An aspartate on a loop of bacterial arsenate reductase gave this site its character. Set beside a hydrophobic strand and helix, it faced a tyrosine, an arginine and another aspartate on the starting nanobody. All structures and effects on binding described here were predicted by a model, with nothing measured at the bench.

Target sequence: MKLYGIPNCNTVKKARTWLTKNHIDIPFHDFKKQGVSEELLKAWLKQVNWEKLVNRQGTTWRQLPDEAKAAVCDESSAIRLMLEKSSVIKRPVLEMDGKIILGFDEAIYQTLFRTK

Starting nanobody: EVQLVESGGGVVQPGGSLRLSCAASGFTLSDYNMYWYRQAAGIERELIAAILISGLEVYVDSVKGRFTISRDNSENTMYLQMNSLRAEDTGLYYCARDSTGLNDSGVSTPKDRSWGQGTLVTVSS

A model of the two together, with the target as the first chain:
Amino acid sequence: MKLYGIPNCNTVKKARTWLTKNHIDIPFHDFKKQGVSEELLKAWLKQVNWEKLVNRQGTTWRQLPDEAKAAVCDESSAIRLMLEKSSVIKRPVLEMDGKIILGFDEAIYQTLFRTK
Amino acid sequence: EVQLVESGGGVVQPGGSLRLSCAASGFTLSDYNMYWYRQAAGIERELIAAILISGLEVYVDSVKGRFTISRDNSENTMYLQMNSLRAEDTGLYYCARDSTGLNDSGVSTPKDRSWGQGTLVTVSS
Repeated sequence: MKLYGIPNCNTVKKARTWLTKNHIDIPFHDFKKQGVSEELLKAWLKQVNWEKLVNRQGTTWRQLPDEAKAAVCDESSAIRLMLEKSSVIKRPVLEMDGKIILGFDEAIYQTLFRTK
Repeated sequence: EVQLVESGGGVVQPGGSLRLSCAASGFTLSDYNMYWYRQAAGIERELIAAILISGLEVYVDSVKGRFTISRDNSENTMYLQMNSLRAEDTGLYYCARDSTGLNDSGVSTPKDRSWGQGTLVTVSS
């Protein structure tokens, strides 16, 4: 199991705090410090459409020029954007046995980790 | 405005089956994590199943192997197929939508979710 994200992000902090409080110690992958590979993104995009993985509500997306936003129209172009600007990737991402869970939801984490 | 309408509840004998529906309007169901909760008398609502944006299905141990969550994105409807029903499955069944969708906007809690009104399932011999 591994948790991916940007450590200063509010939702990522909440997920990590919950894991710590529940004595769950899993590796954290910092998108900014450790980067993102195309191979990782392709594996994730087998599970979710690129439109669900790219955060089009965040500041990084909103600050893109209109031409750059329009250029993101398929999986290949979304991968190029995510490799260039990892802060557009929705986070946290929890990876369990090759499956991904986007975002933090306490009830889902409780069920996946079988806590109360 | 967001609306969730559950249907398909009823009275069934132990070992029987029911299929619940959650018709969604005002949002695209596949953009959100979606949930089934159950509330037995005198107990808080408890998560029983979820279908995540990725299509990943999540089940609590008490229903795993007996219940199947699914969605039909063309009908904007979520389902819960309940087989091998037991008396302990009796309760009000609610569907719920995540309050925040895919945005990086915070923690989803039951208080912040959009809820249906519930459909009653009674399993009695």

Residues are numbered sequentially along each chain, without an antibody scheme. Each trial mutated the best design so far, called the parent sequence.

## Trial 1: Two serines

S54T+S108Y replaced binder Ser54 in CDR2, which grazed target Gln47, Val48 and Ile100, and Ser108 in CDR3, which skimmed the loop carrying that aspartate, target Asp105. The variant scored above the start and became the parent sequence. Thr54 rested against target Val48 and Ile100, while Tyr108 lay on Gly103 and Asp105 and paired backbones with Phe104. Closer packing probably helped, at either position or both.

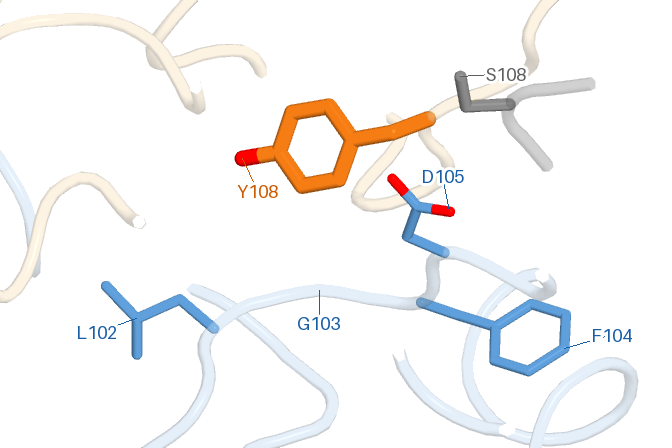
S108Y near target Gly103, Phe104 and Asp105, with the old side chain gray, the new one orange and target residues blue. Each close-up shows one of several predicted models, with close polar atoms joined by dashes; the description keeps to bonds found in a majority of the models.

## Trial 2: Two leucines

L52G+L102T removed binder Leu52, which touched target Ile101 and Ile108, and binder Leu102, which met target Lys52 and made a backbone hydrogen bond to Lys90. It scored far below the parent sequence, and no reliable complex emerged. Glycine may have left the isoleucines uncovered, though the threonine could also have contributed.

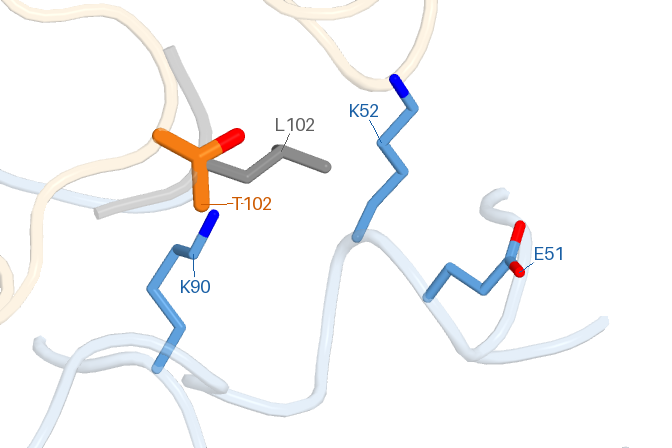
L102T near target Glu51, Lys52 and Lys90.

## Trial 3: Histidine and methionine

V58H+Y108M altered binder Val58, which leaned on Ile108, Thr111 and Leu112 of the target helix, and Tyr108, on the aspartate's loop. The pair scored far below the parent sequence. Without a dependable pose, one can only suspect that the larger, more polar histidine fitted the helix poorly.

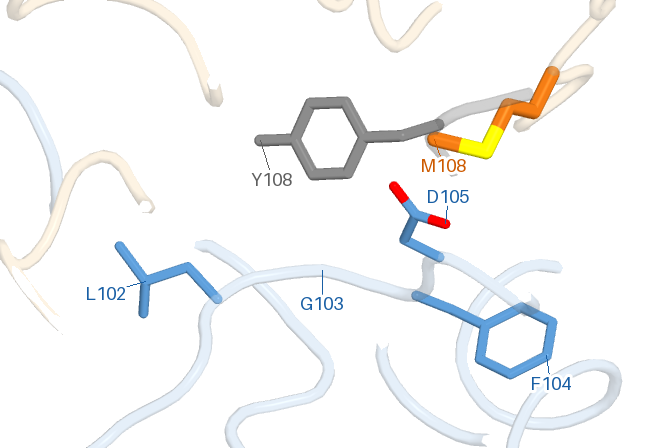
Y108M overlaid on the parent sequence's pose, near target Gly103, Phe104 and Asp105.

## Trial 4: Longer side chains

In N33Q+G106M, binder Asn33 had lacked a steady partner, and Gly106 had paired backbones with target Phe104. Scoring above the parent sequence, this variant took its place. Gln33, one methylene longer, hydrogen-bonded to target Asp105. Met106 kept the backbone bond and nestled against target Thr11, Asn55, Lys90 and Arg91. The added reach of either might explain the gain.

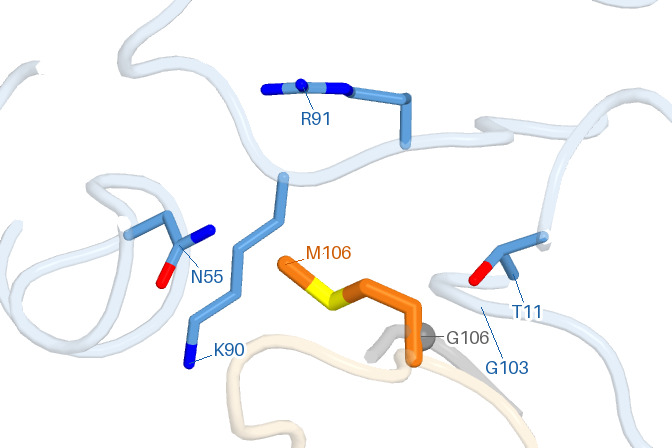
G106M near target Thr11, Asn55, Lys90 and Arg91.

## Trial 5: A ring in CDR1

Q33Y+L102G exchanged binder Gln33, bonded to target Asp105, and binder Leu102, whose backbone bonded to target Lys90. The result scored far below the parent sequence. Tyr33 bonded instead to the backbone of target Leu102, Gly102 only brushed Asn55 and Lys90, and binder Met106 traded target Arg91 for Leu102 and Gly103. The bulky ring may have displaced its neighbors.

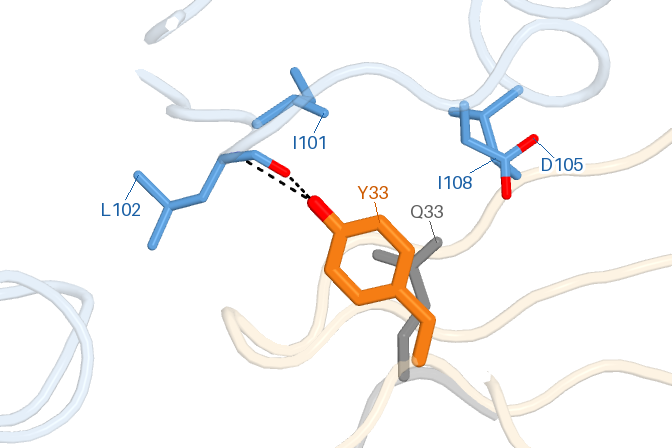
Q33Y near target Ile101, Leu102, Asp105 and Ile108.

## Trial 6: Aspartate and proline

S30D+Q33P changed binder Ser30, whose backbone bonded to target Lys52, and Gln33, the partner of target Asp105. It scored below the parent sequence. Asp30 kept its backbone bond and added a salt bridge to Lys52, but Pro33 held no steady contact. Proline's missing hydrogen-bond donors or constrained backbone plausibly outweighed the new ion pair.

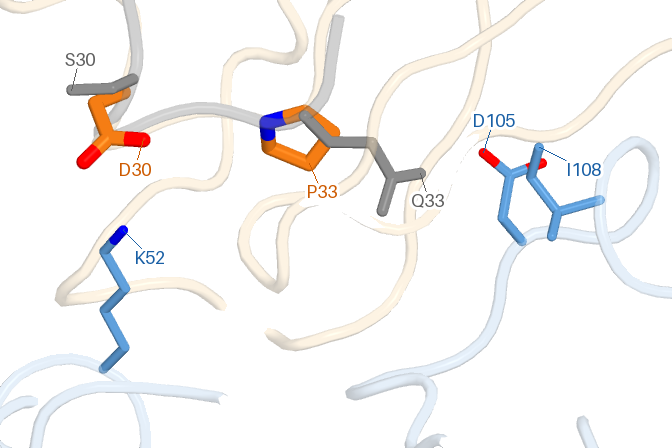
S30D+Q33P near target Lys52, Asp105 and Ile108.

## Trial 7: Polar groups in CDR2

Before T54N+L56D, binder Thr54 touched target Val48 and Ile100, and Leu56 touched Lys99 and Ile101. The variant scored far below the parent sequence. Asn54 bonded to target Gln47 and the Ile100 backbone, and Asp56 formed a salt bridge with Lys99. However, binder Leu52 lost target Ile101, Val58 lost Leu112 and Gln33 lost Asp105. Polar bonds apparently could not replace hydrophobic packing.

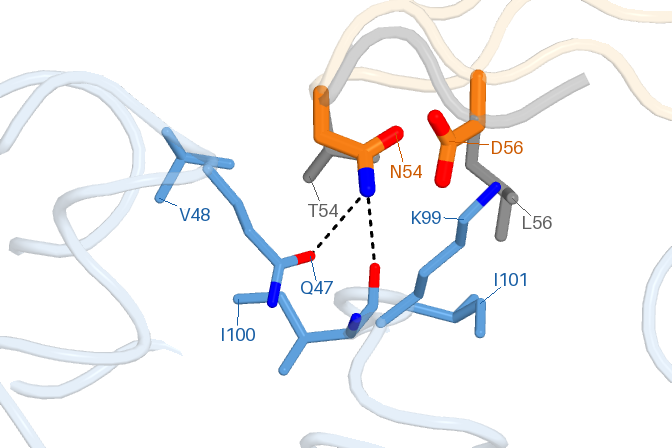
T54N+L56D near target Gln47, Val48, Lys99, Ile100 and Ile101.

## Trial 8: Tyrosine out, tyrosine in

Y35E+S105Y replaced binder Tyr35, which hydrogen-bonded to target Asp105 and covered Ile108, and Ser105, which had no regular partner. This combination scored far below the parent sequence and could not be placed with confidence. Glutamate likely set a negative charge beside target Asp105, though the new tyrosine may also have interfered.

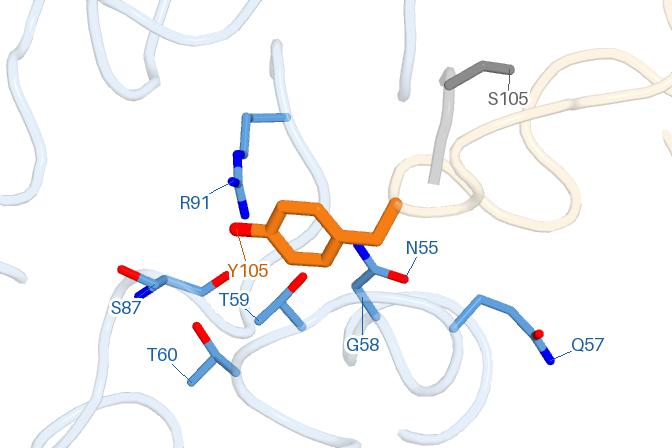
S105Y overlaid on the parent sequence's pose, near target Asn55, Gln57 and Arg91.

## Trial 9: Small polar residues in CDR3

S105D+Y108S changed the binder's unengaged Ser105 and its Tyr108, which lay along target Gly103 to Asp105. It scored about level with the parent sequence, which was retained. The new aspartate grazed target Asn10, and Ser108 had no steady contact. Binder Asp104 gained a backbone bond to target Thr11 and Val107 reached Phe104, perhaps offsetting losses that included Gln33's hydrogen bond.

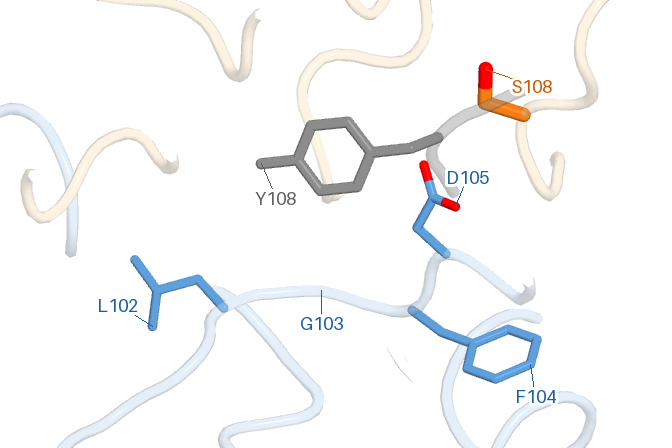
Y108S near target Gly103, Phe104 and Asp105.

## Trial 10: Backbone freedom

A50P+G101A involved light contacts, binder Ala50 with target Ile108 and binder Gly101 with target Lys90. The mutant scored far below the parent sequence. Pro50 pressed on Ile108, while Ala101 had no steady partner. These contacts do not explain the drop, but both mutations restrict the backbone and may have strained the nanobody.

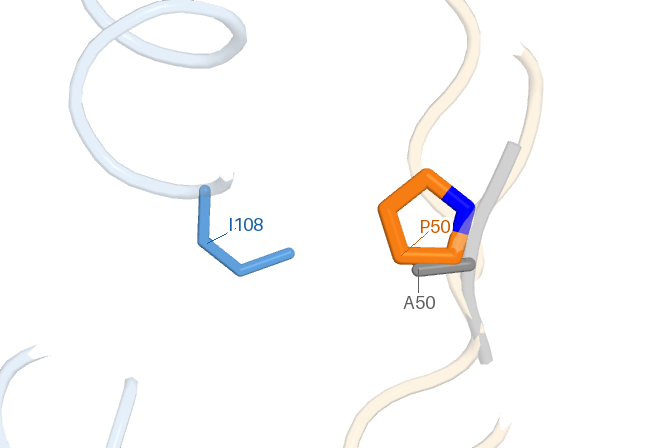
A50P near target Ile108.

## Trial 11: Asparagine in, asparagine out

Y35N+N103L took binder Tyr35 from target Asp105 and Ile108, and Asn103 from the edge of Asn55 and Gln57. It scored far below the parent sequence, with no trustworthy pose. Asparagine is neutral, so the two Tyr35 trials together hinted that the ring's reach and packing mattered, although neither isolated it.

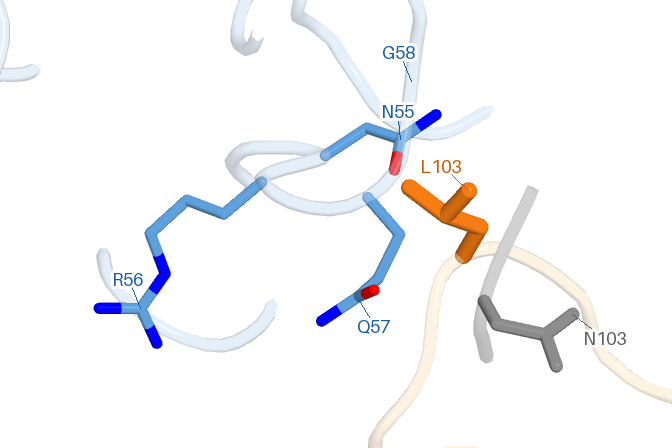
N103L overlaid on the parent sequence's pose, near target Asn55, Arg56 and Gln57.

## Trial 12: Two glycines

L102G+M106G trimmed binder Leu102, backbone-bonded to target Lys90, and Met106, which lay against Thr11, Asn55, Lys90 and Arg91. The variant scored roughly even with the parent sequence and was not adopted. Gly102 skimmed target Gln57, and Gly106 still paired backbones with Phe104. Both side chains thus seemed dispensable, pointing tentatively to position 33 in trials 4 and 5.

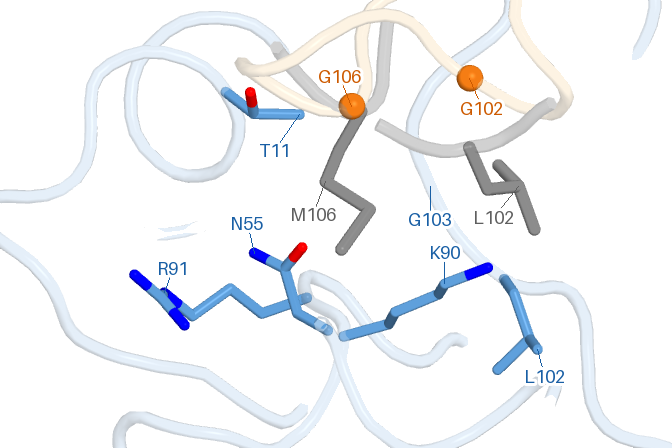
L102G+M106G near target Thr11, Asn55, Lys90 and Arg91.

## Trial 13: Small hydroxyl residues

T54S+M106T shrank binder Thr54, on target Val48 and Ile100, and Met106, whose neighbors included target Lys90 and Arg91. This pair scored below the parent sequence. Ser54 touched target Gln47 instead, Thr106 bonded to the Arg91 and Phe104 backbones, and binder Ser30 lost target Lys52. Since glycine had been tolerated at 106, the methyl group lost at 54 was the likelier cause.

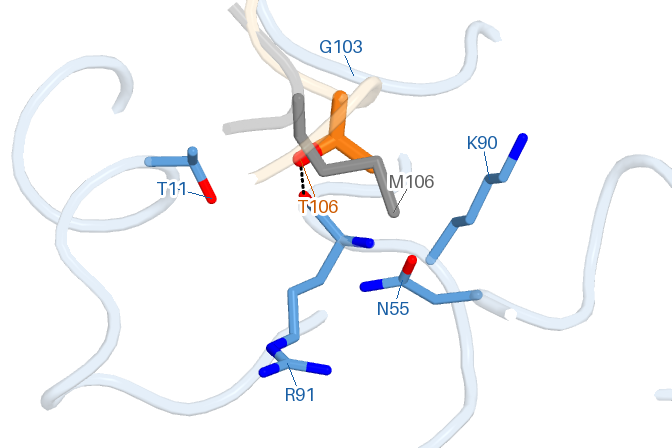
M106T near target Thr11, Asn55, Lys90 and Arg91.

## Trial 14: Glutamate and tyrosine

L52E+S105Y replaced binder Leu52, seated on target Ile101 and Ile108, and the uninvolved Ser105. The design scored far below the parent sequence, and its placement was uncertain. Burying a carboxylate against isoleucines is expected to be costly, but S105Y, shared with trial 8, remained another suspect.

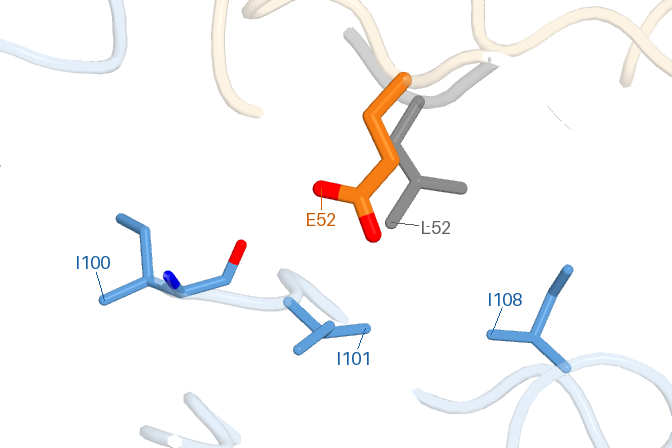
L52E overlaid on the parent sequence's pose, near target Ile100, Ile101 and Ile108.

## Trial 15: Two positive charges

L52K+Y108R put basic residues where binder Leu52 met the target isoleucines and Tyr108 met the Asp105 loop. It scored far below the parent sequence, yielding no convincing complex. Glycine, glutamate and lysine at 52 had now fared alike, suggesting a need for hydrophobic bulk, though each came with a second mutation.

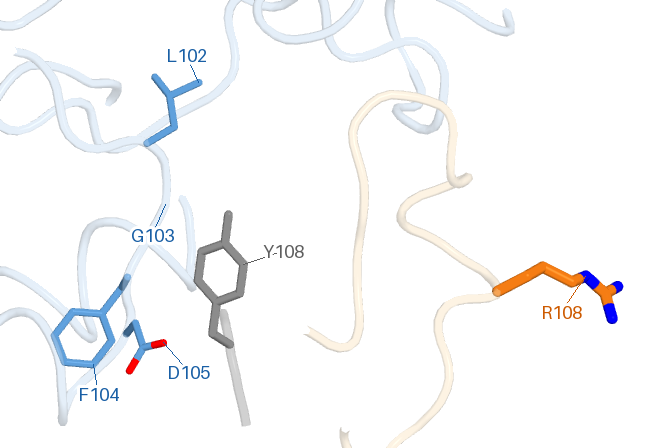
Y108R overlaid on the parent sequence's pose, near target Gly103, Phe104 and Asp105.

## Trial 16: A thioether and an amide

T54M+D104N altered binder Thr54, against target Val48 and Ile100, and Asp104, against target Gln57. The result scored below the parent sequence. Met54 kept Val48 but exchanged Ile100 for target Ile101 and Leu102, while Asn104 stayed on Gln57. Methionine may have been too long, or the lost charge may have mattered.

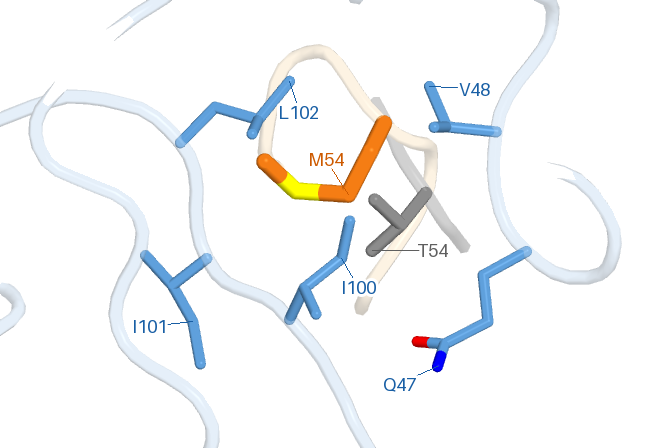
T54M near target Val48, Ile100, Ile101 and Leu102.

## Trial 17: Arginine and isoleucine

S30R+T54I changed binder Ser30, backbone-bonded to target Lys52, and Thr54, on Val48 and Ile100. Together they scored far below the parent sequence. Arg30 found no steady partner, and Ile54 shifted to target Gln47 and Lys99. Binder Gln33, Leu52 and Leu56 lost target Asp105, Ile108 and Lys99, respectively. Repulsion from target Lys52 or crowding at 54 could have moved the loops.

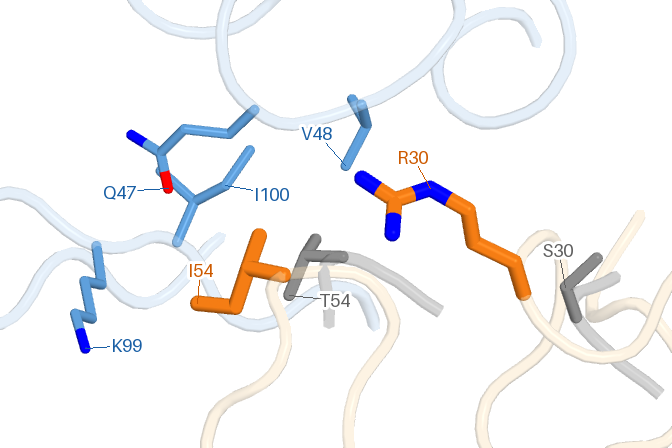
S30R+T54I with target Gln47, Val48, Lys99 and Ile100.

## Trial 18: Aspartate and serine

S99D+Y108S replaced binder Ser99, which had no steady target contact, and Tyr108, on target Gly103 to Asp105. The variant scored above the parent sequence and succeeded it. Ser108 kept the Phe104 backbone bond and touched Asp105. Binder Gly101 gained a backbone bond to target Lys90, Asn103 a hydrogen bond to Gln57 and Asp104 a salt bridge to Arg91, while Gln33 lost Asp105. Asp99 itself lacked a steady partner on the target but may have reshaped CDR3, an effect no variant isolated.

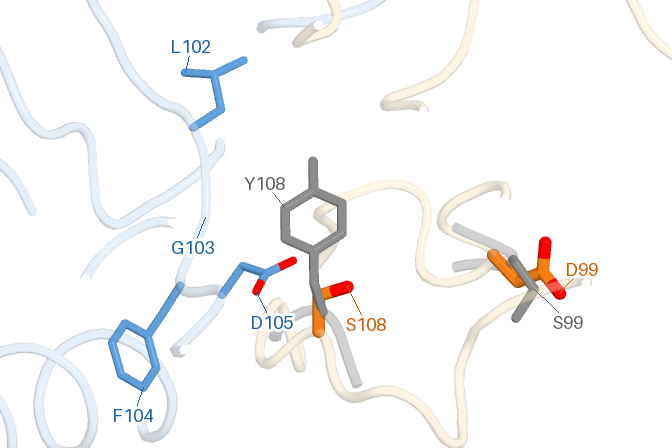
S99D+Y108S with target Gly103, Phe104 and Asp105.

## The resulting interface

The best design came from trial 18 and scored far above the start, with a confidently predicted interface. It carried N33Q+S54T+S99D+G106M, position 108 having returned to serine.

Final nanobody: EVQLVESGGGVVQPGGSLRLSCAASGFTLSDYQMYWYRQAAGIERELIAAILITGLEVYVDSVKGRFTISRDNSENTMYLQMNSLRAEDTGLYYCARDDTGLNDSMVSTPKDRSWGQGTLVTVSS

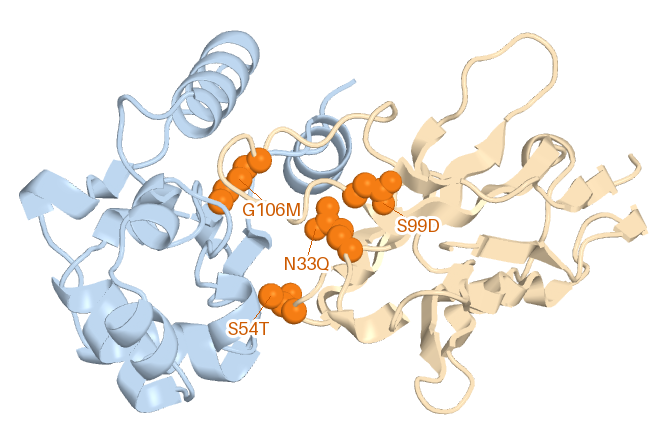
The final complex, with the target pale blue, the binder pale orange and side chains differing from the start as orange spheres.

The predictions favored a hydrophobic CDR2, with Leu52 on target Ile101 and Ile108, Leu56 along the strand, Val58 on the helix and a compact threonine at 54 beside Val48. Target Asp105 was served by binder Tyr35's hydroxyl and Arg113's positive charge, while binder Asp31, Asp61 and Asp104 matched target Lys52, Arg114 and Arg91. In CDR3, backbone pairing with target Phe104 seemed to count for more than large side chains at 102, 106 or 108.

With the caution that mutations came in pairs, the predictions disfavored charge or glycine at binder position 52, loss of the ring at 35, tyrosine or proline at 33, larger residues at 54, a stiffer backbone at 50 and 101, and salt bridges bought at the expense of hydrophobic packing.